Fitting a nanobody to a DUF4258 domain-containing protein

The nanobody in this study covers a patch of a DUF4258 domain-containing protein made mostly of strands, rich in aromatic side chains and dotted with charged ones. Every complex here is a computed model, and every binding outcome is a prediction drawn from it, not a measurement.

Target sequence: MKSTRLTGHAKEQCAERGATEAEVRQAIEQGSREPAKLGRELCRFNFPFGRSWQGNVYAIKQVAPVIKEETDEIVVVTVYTFYF

Starting nanobody: AVQLQASGGGFVQPGGSLRLSCAASGFIFDDDFIGWFRQAPGKEREFVSAIMWDLPLTYYADSVKGRFTISRDNSKNTVYLQMNSLRAEDTATYYCARTNTRDSNGPLRPSEYDVWGQGTQVTVSS

The predicted pose of the binder on its target:
């Protein structure tokens, strides 16, 4: 498998939005992929959550990395996290 | 400041189609969501659909999946809701709204949206 590298921005987004790097890697490996602009792809994977986040209880945490797949690596440009 | 204007409502028979437009003025950031909500009399405002401005992130309420399609035209600062196979229970005032992904937990709850347009009425009746 290609190695996956998070940019500094992607790491900051993980910390701010409650995603782990492991969840990001799982979303890339097992999630859906859709084309995005500039040769990028959007990944999405839903994790069971069932906990409080910022004062509300959510059943699902969706982790959505934006990646650029290159010859030798996958670069995680940014990460979105949504709670349902 | 962002302002939103919803339009395109009307009267339609069951099985018919309508296309709603949400025109934005002002800045829309790449990761803002534009969402559609609806409210029938005596009911709470409910989620219909949302789209991120620059990524192919779309969401639909279960009750509208397969019948409604959200899309956008960034060159016109406009989001569209194509509503097909309309039913009486789709009758409501439809609102569009904006939330900033950085300041919200997701696009599904009305409380996550900080800018709201005026509503447009959709009436589905035989």
């Amino acid at each position: 498998m290609k190695s996956t590298r998070l940019t500094g921005h992607a790491k900051e987004q993980c910390a701010e939005r409650g995603a782990t790097e492991a969840e990001v890697r799982q979303a890339i490996e097992q999630g859906s992929r859709e084309p995005a602009k500039l040769g990028r792809e959007l990944c999405r994977f839903n994790f069971p959550f069932g906990r409080s986040w910022q004062g509300n209880v959510y059943a699902i945490k969706q982790v959505a990395p934006v990646i650029k797949e290159e010859t030798d690596e996958i670069v995680v440009v940014t990460v979105y996290t949504f709670y349902f | 400041a962002v302002q939103l204007q919803a339009s395109g409502g009307g009267f339609v028979q069951p099985g018919g189609s309508l296309r709603l437009s949400c025109a934005a003025s002002g800045f829309i950031f790449d990761d803002d969501f534009i969402g559609w909500f609806r409210q029938a009399p005596g009911k709470e405002r409910e989620f219909v659909s949302a789209i991120m401005w620059d990524l192919p992130l779309t969401y639909y309420a279960d009750s509208v999946k397969g019948r409604f399609t959200i899309s956008r035209d960034n060159s016109k600062n406009t989001v569209y809701l194509q509503m097909n196979s309309l039913r009486a229970e789709d009758t409501a005032t439809y609102y569009c709204a904006r939330t900033n992904t950085r300041d919200s937990n997701g696009p599904l709850r009305p409380s996550e949206y900080d800018v709201w347009g005026q509503g447009t009425q959709v009436t589905v009746s035989s």

Residues are numbered sequentially along each chain, not by an antibody scheme. At the start, the binder's loops CDR1, CDR2 and CDR3 gather around target Tyr80, Phe82 and Phe84. Each trial mutates the best design so far, the incumbent, and is judged against it.

Trial 1. Problem: What does p.Met52Tyr + p.Tyr59Asn do in CDR2? Solution: It is expected to hurt. In the incumbent, Met52 rests on target Tyr80, while binder Tyr59 hydrogen-bonds to target Gln62 and lies against Phe84. The variant has no reliable pose. Asparagine may be too short to replace the ring, though either mutation could be responsible.

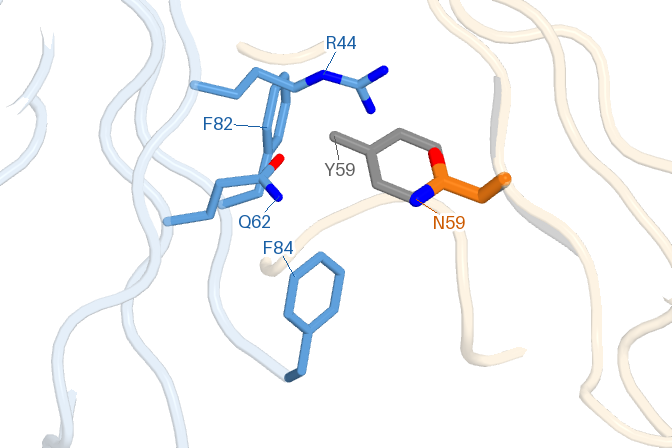
The p.Tyr59Asn mutation overlaid on the earlier pose, with the old side chain gray, the new one orange, and target Gln62, Phe82 and Phe84 blue. Each close-up shows one of several predicted models, with close polar atoms joined by dashes; the text goes by what most predictions agree on, which may be fewer bonds.

Trial 2. Problem: How does p.Arg102Glu + p.Asn105Gln fare in CDR3? Solution: This pair is expected to hurt. Binder Arg102 only grazes target Arg17, but binder Asn105 hydrogen-bonds to target Trp53 and Tyr58 and pairs backbones with Tyr83. The new contacts are uncertain; a longer amide may fit that network poorly.

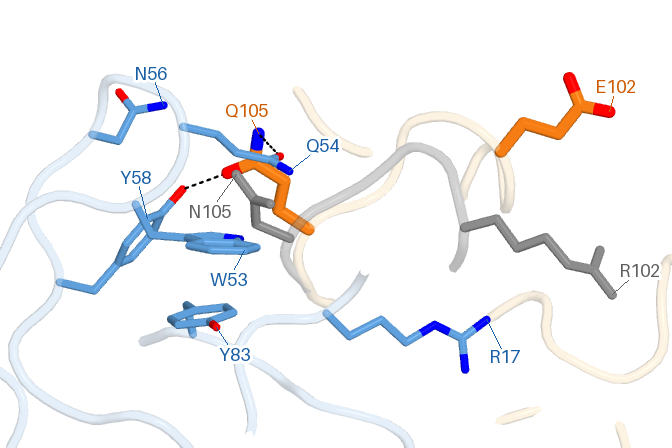
The p.Asn105Gln + p.Arg102Glu mutations with target Arg17, Trp53, Tyr58 and Tyr83.

Trial 3. Problem: What comes of p.Asp31Leu + p.Arg102Gln? Solution: The mutations are expected to hurt. Asp31 in CDR1 leans on target Tyr80, and binder Arg102 sits at the fringe of the interface. Both lose their charge, but with no dependable model of the variant, the cause stays open.

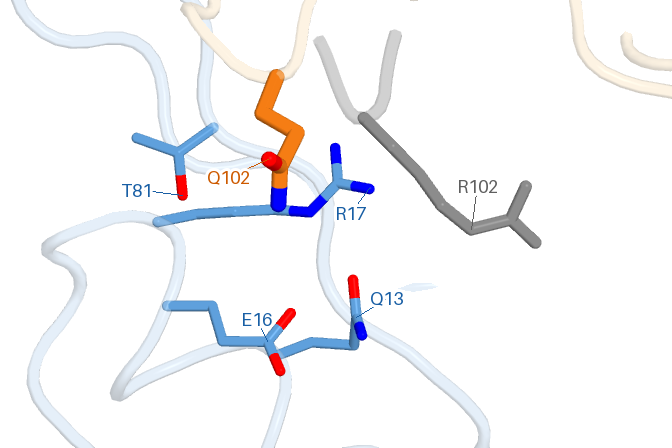
The p.Arg102Gln mutation on the earlier pose, with target Gln13, Glu16 and Arg17.

Trial 4. Problem: What is the effect of p.Pro56Phe + p.Leu108Tyr? Solution: Adding these rings is expected to hurt. Pro56 in CDR2 meets target Glu34 and Leu42, and Leu108 in CDR3 meets target Phe84. The variant cannot be placed with confidence, perhaps because an aromatic ring is too bulky at one site or both.

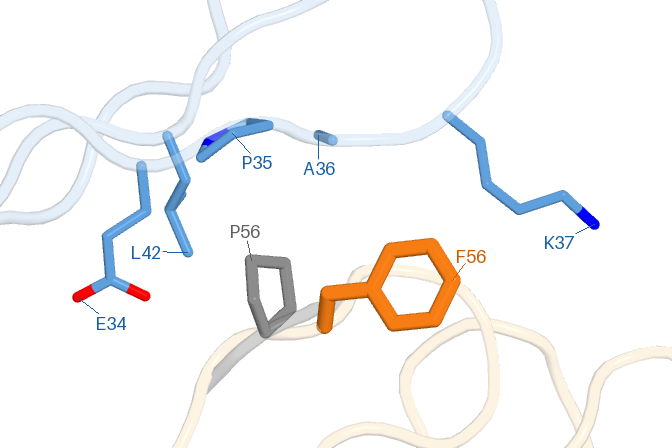
The p.Pro56Phe mutation with target Glu34, Lys37 and Leu42.

Trial 5. Problem: What happens with p.Phe33Met + p.Asp103Tyr? Solution: The pair is expected to help, and both mutations enter the incumbent. Met33 in CDR1 touches target Phe82, as phenylalanine did, while position 103 in CDR3 has no lasting contact before or after. Binder Pro107 gains packing on target Phe84, and binder Asn105 loses its hydrogen bond to target Tyr58. CDR3 may settle differently, but the contacts do not clearly explain the gain.

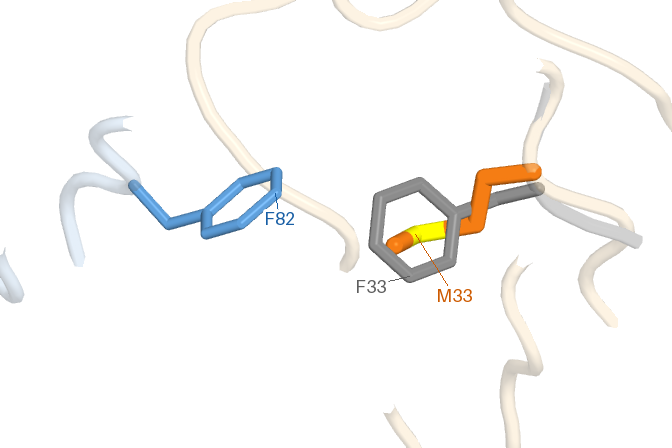
The p.Phe33Met mutation with target Phe82.

Trial 6. Problem: How does CDR3 take p.Arg102Thr + p.Arg109Gly? Solution: The change is expected to hurt badly. Binder Arg102 hardly reaches the target, whereas Arg109 hydrogen-bonds to target Asn56 and lies against Asn56 and Tyr58. No clear pose emerges; glycine probably gives up those contacts and may loosen the loop.

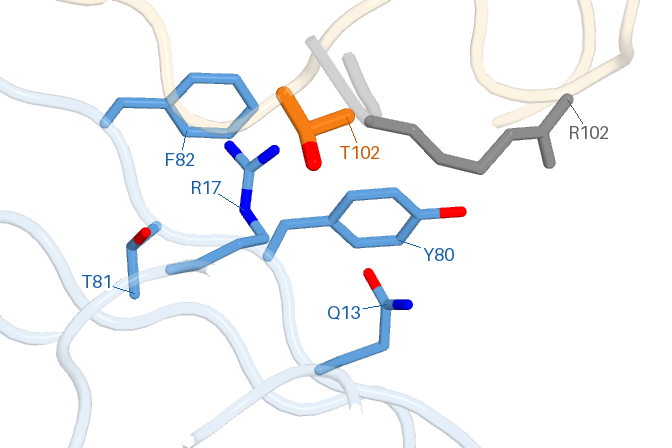
The p.Arg102Thr mutation on the earlier pose, with target Gln13, Arg17 and Thr81.

Trial 7. Problem: What does p.Asp31Leu + p.Met33Tyr do in CDR1? Solution: It is expected to hurt a great deal. The old side chains touch target Tyr80 and Phe82 respectively, and the new ones cannot be located reliably. Leu31 now appears in two setbacks, which makes it suspect without isolating it.

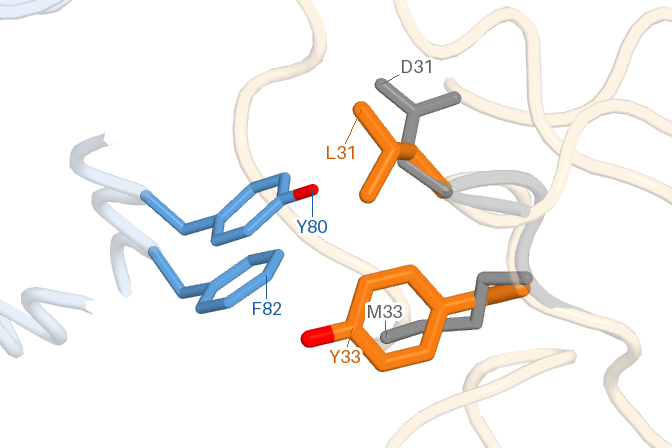
The p.Asp31Leu + p.Met33Tyr mutations on the earlier pose, with target Tyr80 and Phe82.

Trial 8. Problem: Where does p.Leu55Trp + p.Arg109Met lead? Solution: Together they are expected to hurt severely. Leu55 in CDR2 nestles against target Val66 and Tyr80, where tryptophan may be too large. Methionine at binder position 109 lacks arginine's hydrogen-bond donors for target Asn56. Both explanations are inferences, since the variant's pose is unresolved.

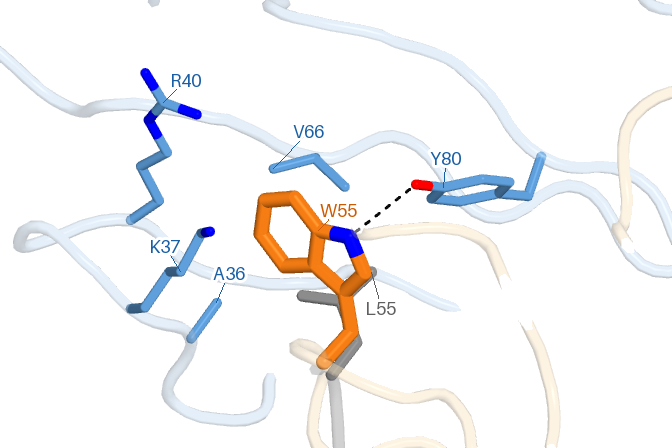
The p.Leu55Trp mutation with target Lys37, Val66 and Tyr80.

Trial 9. Problem: What about p.Thr101Ser + p.Tyr103Asp in CDR3? Solution: This is expected to hurt sharply. Binder Thr101 has a backbone hydrogen bond with target Arg17 and touches Phe82; serine lacks its methyl group. Binder Tyr103, which has no stable contact, reverts to the starting residue. Lost packing or altered loop shape could matter, but no trustworthy pose distinguishes them.

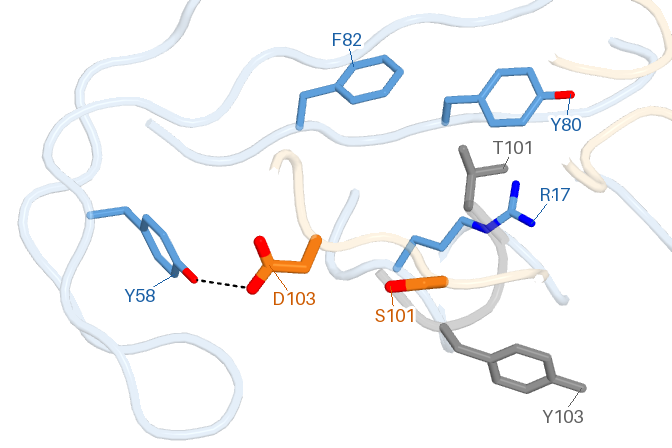
The p.Thr101Ser + p.Tyr103Asp mutations with target Arg17, Tyr58, Tyr80 and Phe82.

Trial 10. Problem: How does CDR2 respond to p.Pro56Gln + p.Thr58Gln? Solution: The glutamines are expected to hurt greatly. Binder Pro56 rests on target Leu42, and binder Thr58 skims target Arg44. The variant's placement is uncertain. As in trial 4, removing proline may cost the loop a useful constraint.

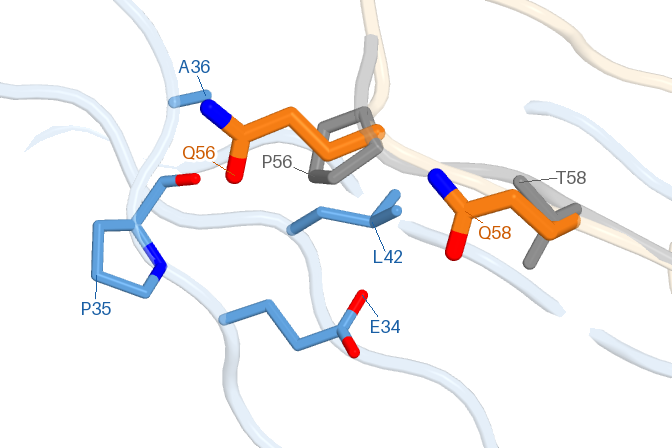
The p.Pro56Gln + p.Thr58Gln mutations on the earlier pose, with target Glu34 and Leu42.

Trial 11. Problem: What follows from p.Gly106Val + p.Pro107Ile in CDR3? Solution: They are expected to help greatly, and both join the incumbent. Gly106 only brushes target Tyr83, whereas Val106 packs against target Tyr58. Ile107 keeps proline's contacts with target Phe82 and Phe84. Binder Asn105 gains packing on target Thr81, and the hydrogen bond from binder Arg109 moves from target Asn56 to Tyr58, while CDR1's Asp31 and Met33 lose their contacts. Branched, nonpolar side chains plausibly suit this aromatic surface, though the credit cannot be divided.

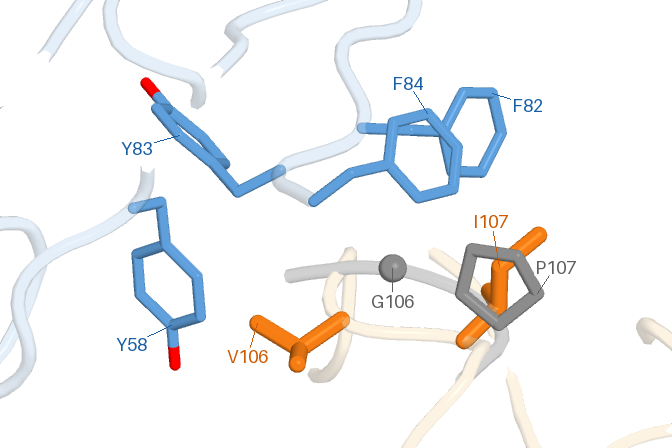
The p.Gly106Val + p.Pro107Ile mutations with target Tyr58, Phe82, Tyr83 and Phe84.

Trial 12. Problem: What does p.Phe29Ser + p.Leu57Tyr bring? Solution: It is expected to hurt. Position 29 in CDR1 has no steady contact either way. Leu57 in CDR2 touches target Leu42, Arg44 and Phe82. Tyrosine trades Phe82 for Ala64, Val66 and Tyr80, and hydrogen-bonds to the target backbone at Cys43, Ala64 and Pro65. Binder Asp54 and Leu55 lose packing on target Lys37 and Val66 respectively, so the ring may displace its neighbours, even though CDR1 regains contact.

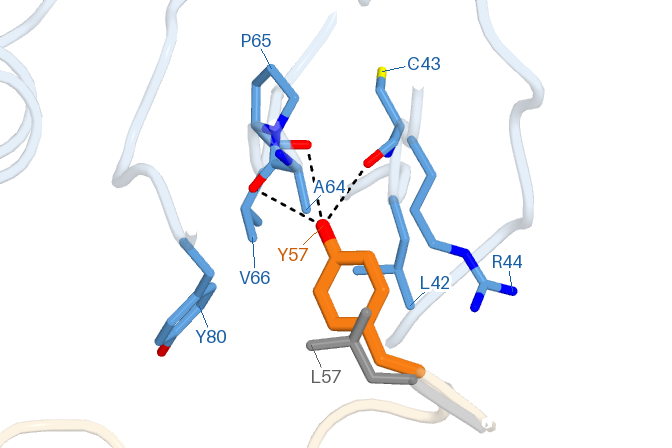
The p.Leu57Tyr mutation with target Cys43, Ala64 and Pro65.

Trial 13. Problem: How does p.Pro56Thr + p.Leu108Met compare? Solution: These mutations are expected to hurt. Binder Met108 keeps leucine's contact with target Phe84, but binder Thr56 merely skims target Glu34 and Leu42, where proline sits snugly. Binder Leu55 also slips off target Val66, again suggesting that proline shapes CDR2.

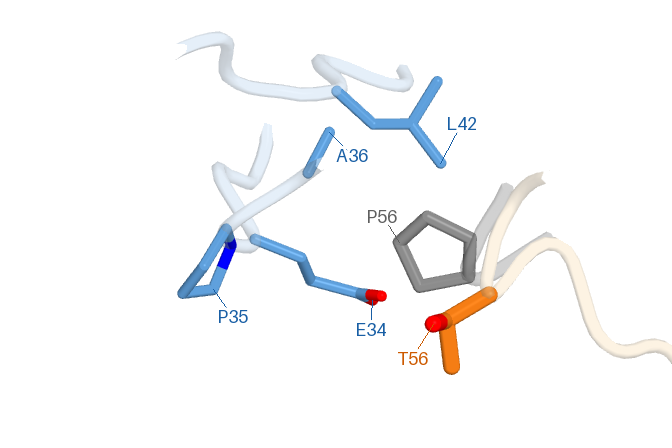
The p.Pro56Thr mutation with target Glu34, Pro35 and Leu42.

Trial 14. Problem: What results from p.Leu57Tyr + p.Thr101Leu? Solution: The combination is expected to hurt. Binder Leu101 preserves threonine's contacts with target Arg17, Tyr80 and Phe82. Binder Tyr57 again bonds to the target backbone and leaves Phe82. Binder Asp54, Leu55 and Asn105 lose packing on target Lys37, Tyr80 and Phe82 respectively, which may outweigh the new bonds.

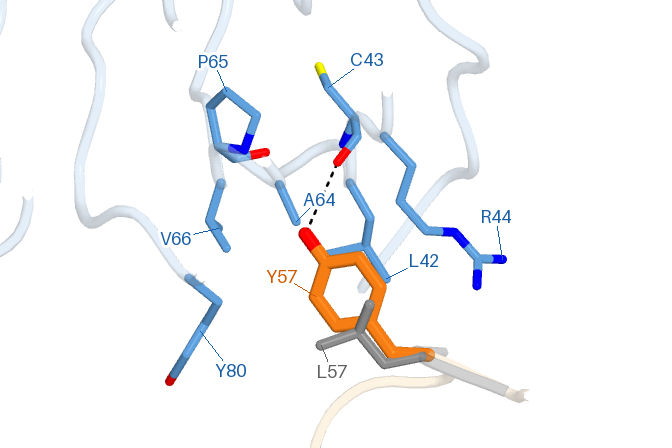
The p.Leu57Tyr mutation with target Cys43, Pro65 and Tyr80.

Trial 15. Problem: What is the outcome of p.Leu57Tyr + p.Ser111Gly? Solution: It too is expected to hurt. Neither residue at CDR3 position 111 holds a target contact, and the interface rearranges as in trial 12. The same pattern with a different partner points toward Tyr57.

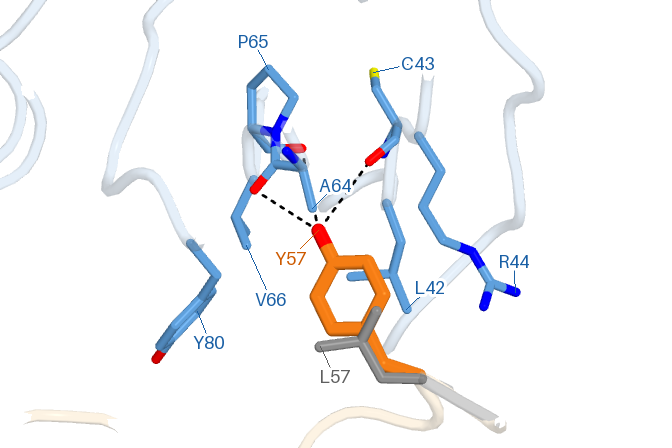
The p.Leu57Tyr mutation with target Leu42, Arg44 and Val66.

Trial 16. Problem: How does p.Leu57Tyr + p.Thr99Val turn out? Solution: The pairing is expected to hurt. CDR3 position 99 has no persistent contact before or after. Binder Tyr57 again gives up target Phe82 while bonding to the backbone, its neighbours lose the same packing as in trial 12, and binder Thr101 loses its bond to target Arg17. Tyrosine is the likely common cause, although it is never tested alone.

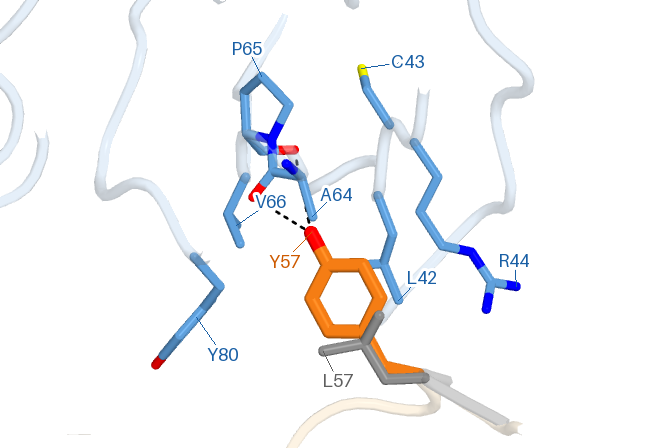
The p.Leu57Tyr mutation with target Ala64, Pro65 and Val66.

The best design comes from trial 11 and carries p.Phe33Met + p.Asp103Tyr + p.Gly106Val + p.Pro107Ile. Its predicted binding is far better than the start's, with moderate confidence in the modelled interface.

Final nanobody: AVQLQASGGGFVQPGGSLRLSCAASGFIFDDDMIGWFRQAPGKEREFVSAIMWDLPLTYYADSVKGRFTISRDNSKNTVYLQMNSLRAEDTATYYCARTNTRYSNVILRPSEYDVWGQGTQVTVSS

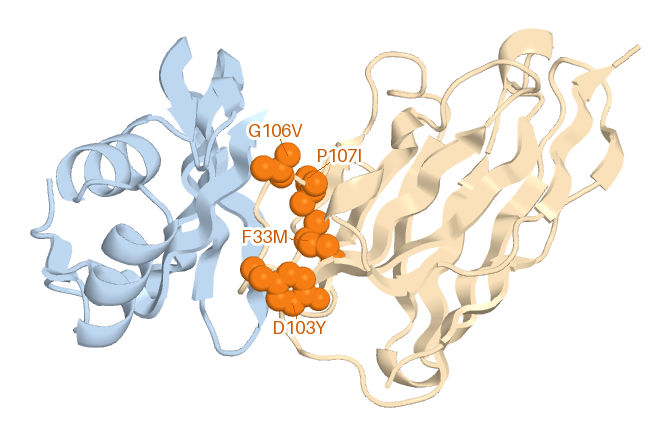
The final complex, with the target pale blue, the binder pale orange and side chains that differ from the start as orange spheres.

The predictions favor a binder whose CDR2 and CDR3 cover the target's aromatic patch with aliphatic side chains: Met52 and Leu55 on target Tyr80, Leu57 and Ile107 on target Phe82, Leu108 on target Phe84, and Val106 on target Tyr58. They also favor keeping the rigid Pro56 against target Leu42. Polar contacts complete the fit: binder Asp54 forms a salt bridge with target Lys37, while binder Tyr59, Thr101, Asn105 and Arg109 hydrogen-bond to target Gln62, Arg17, Trp53 and Tyr58 respectively.

Because every mutation comes with a partner, the warnings are tentative. The predictions lean against large aromatics at binder positions 55 to 57, leucine at 31, and replacing Pro56, Tyr59, Asn105 or Arg109. As Tyr57 suggests, they favor a side chain that fits alongside its neighbours over one that simply touches more of the target.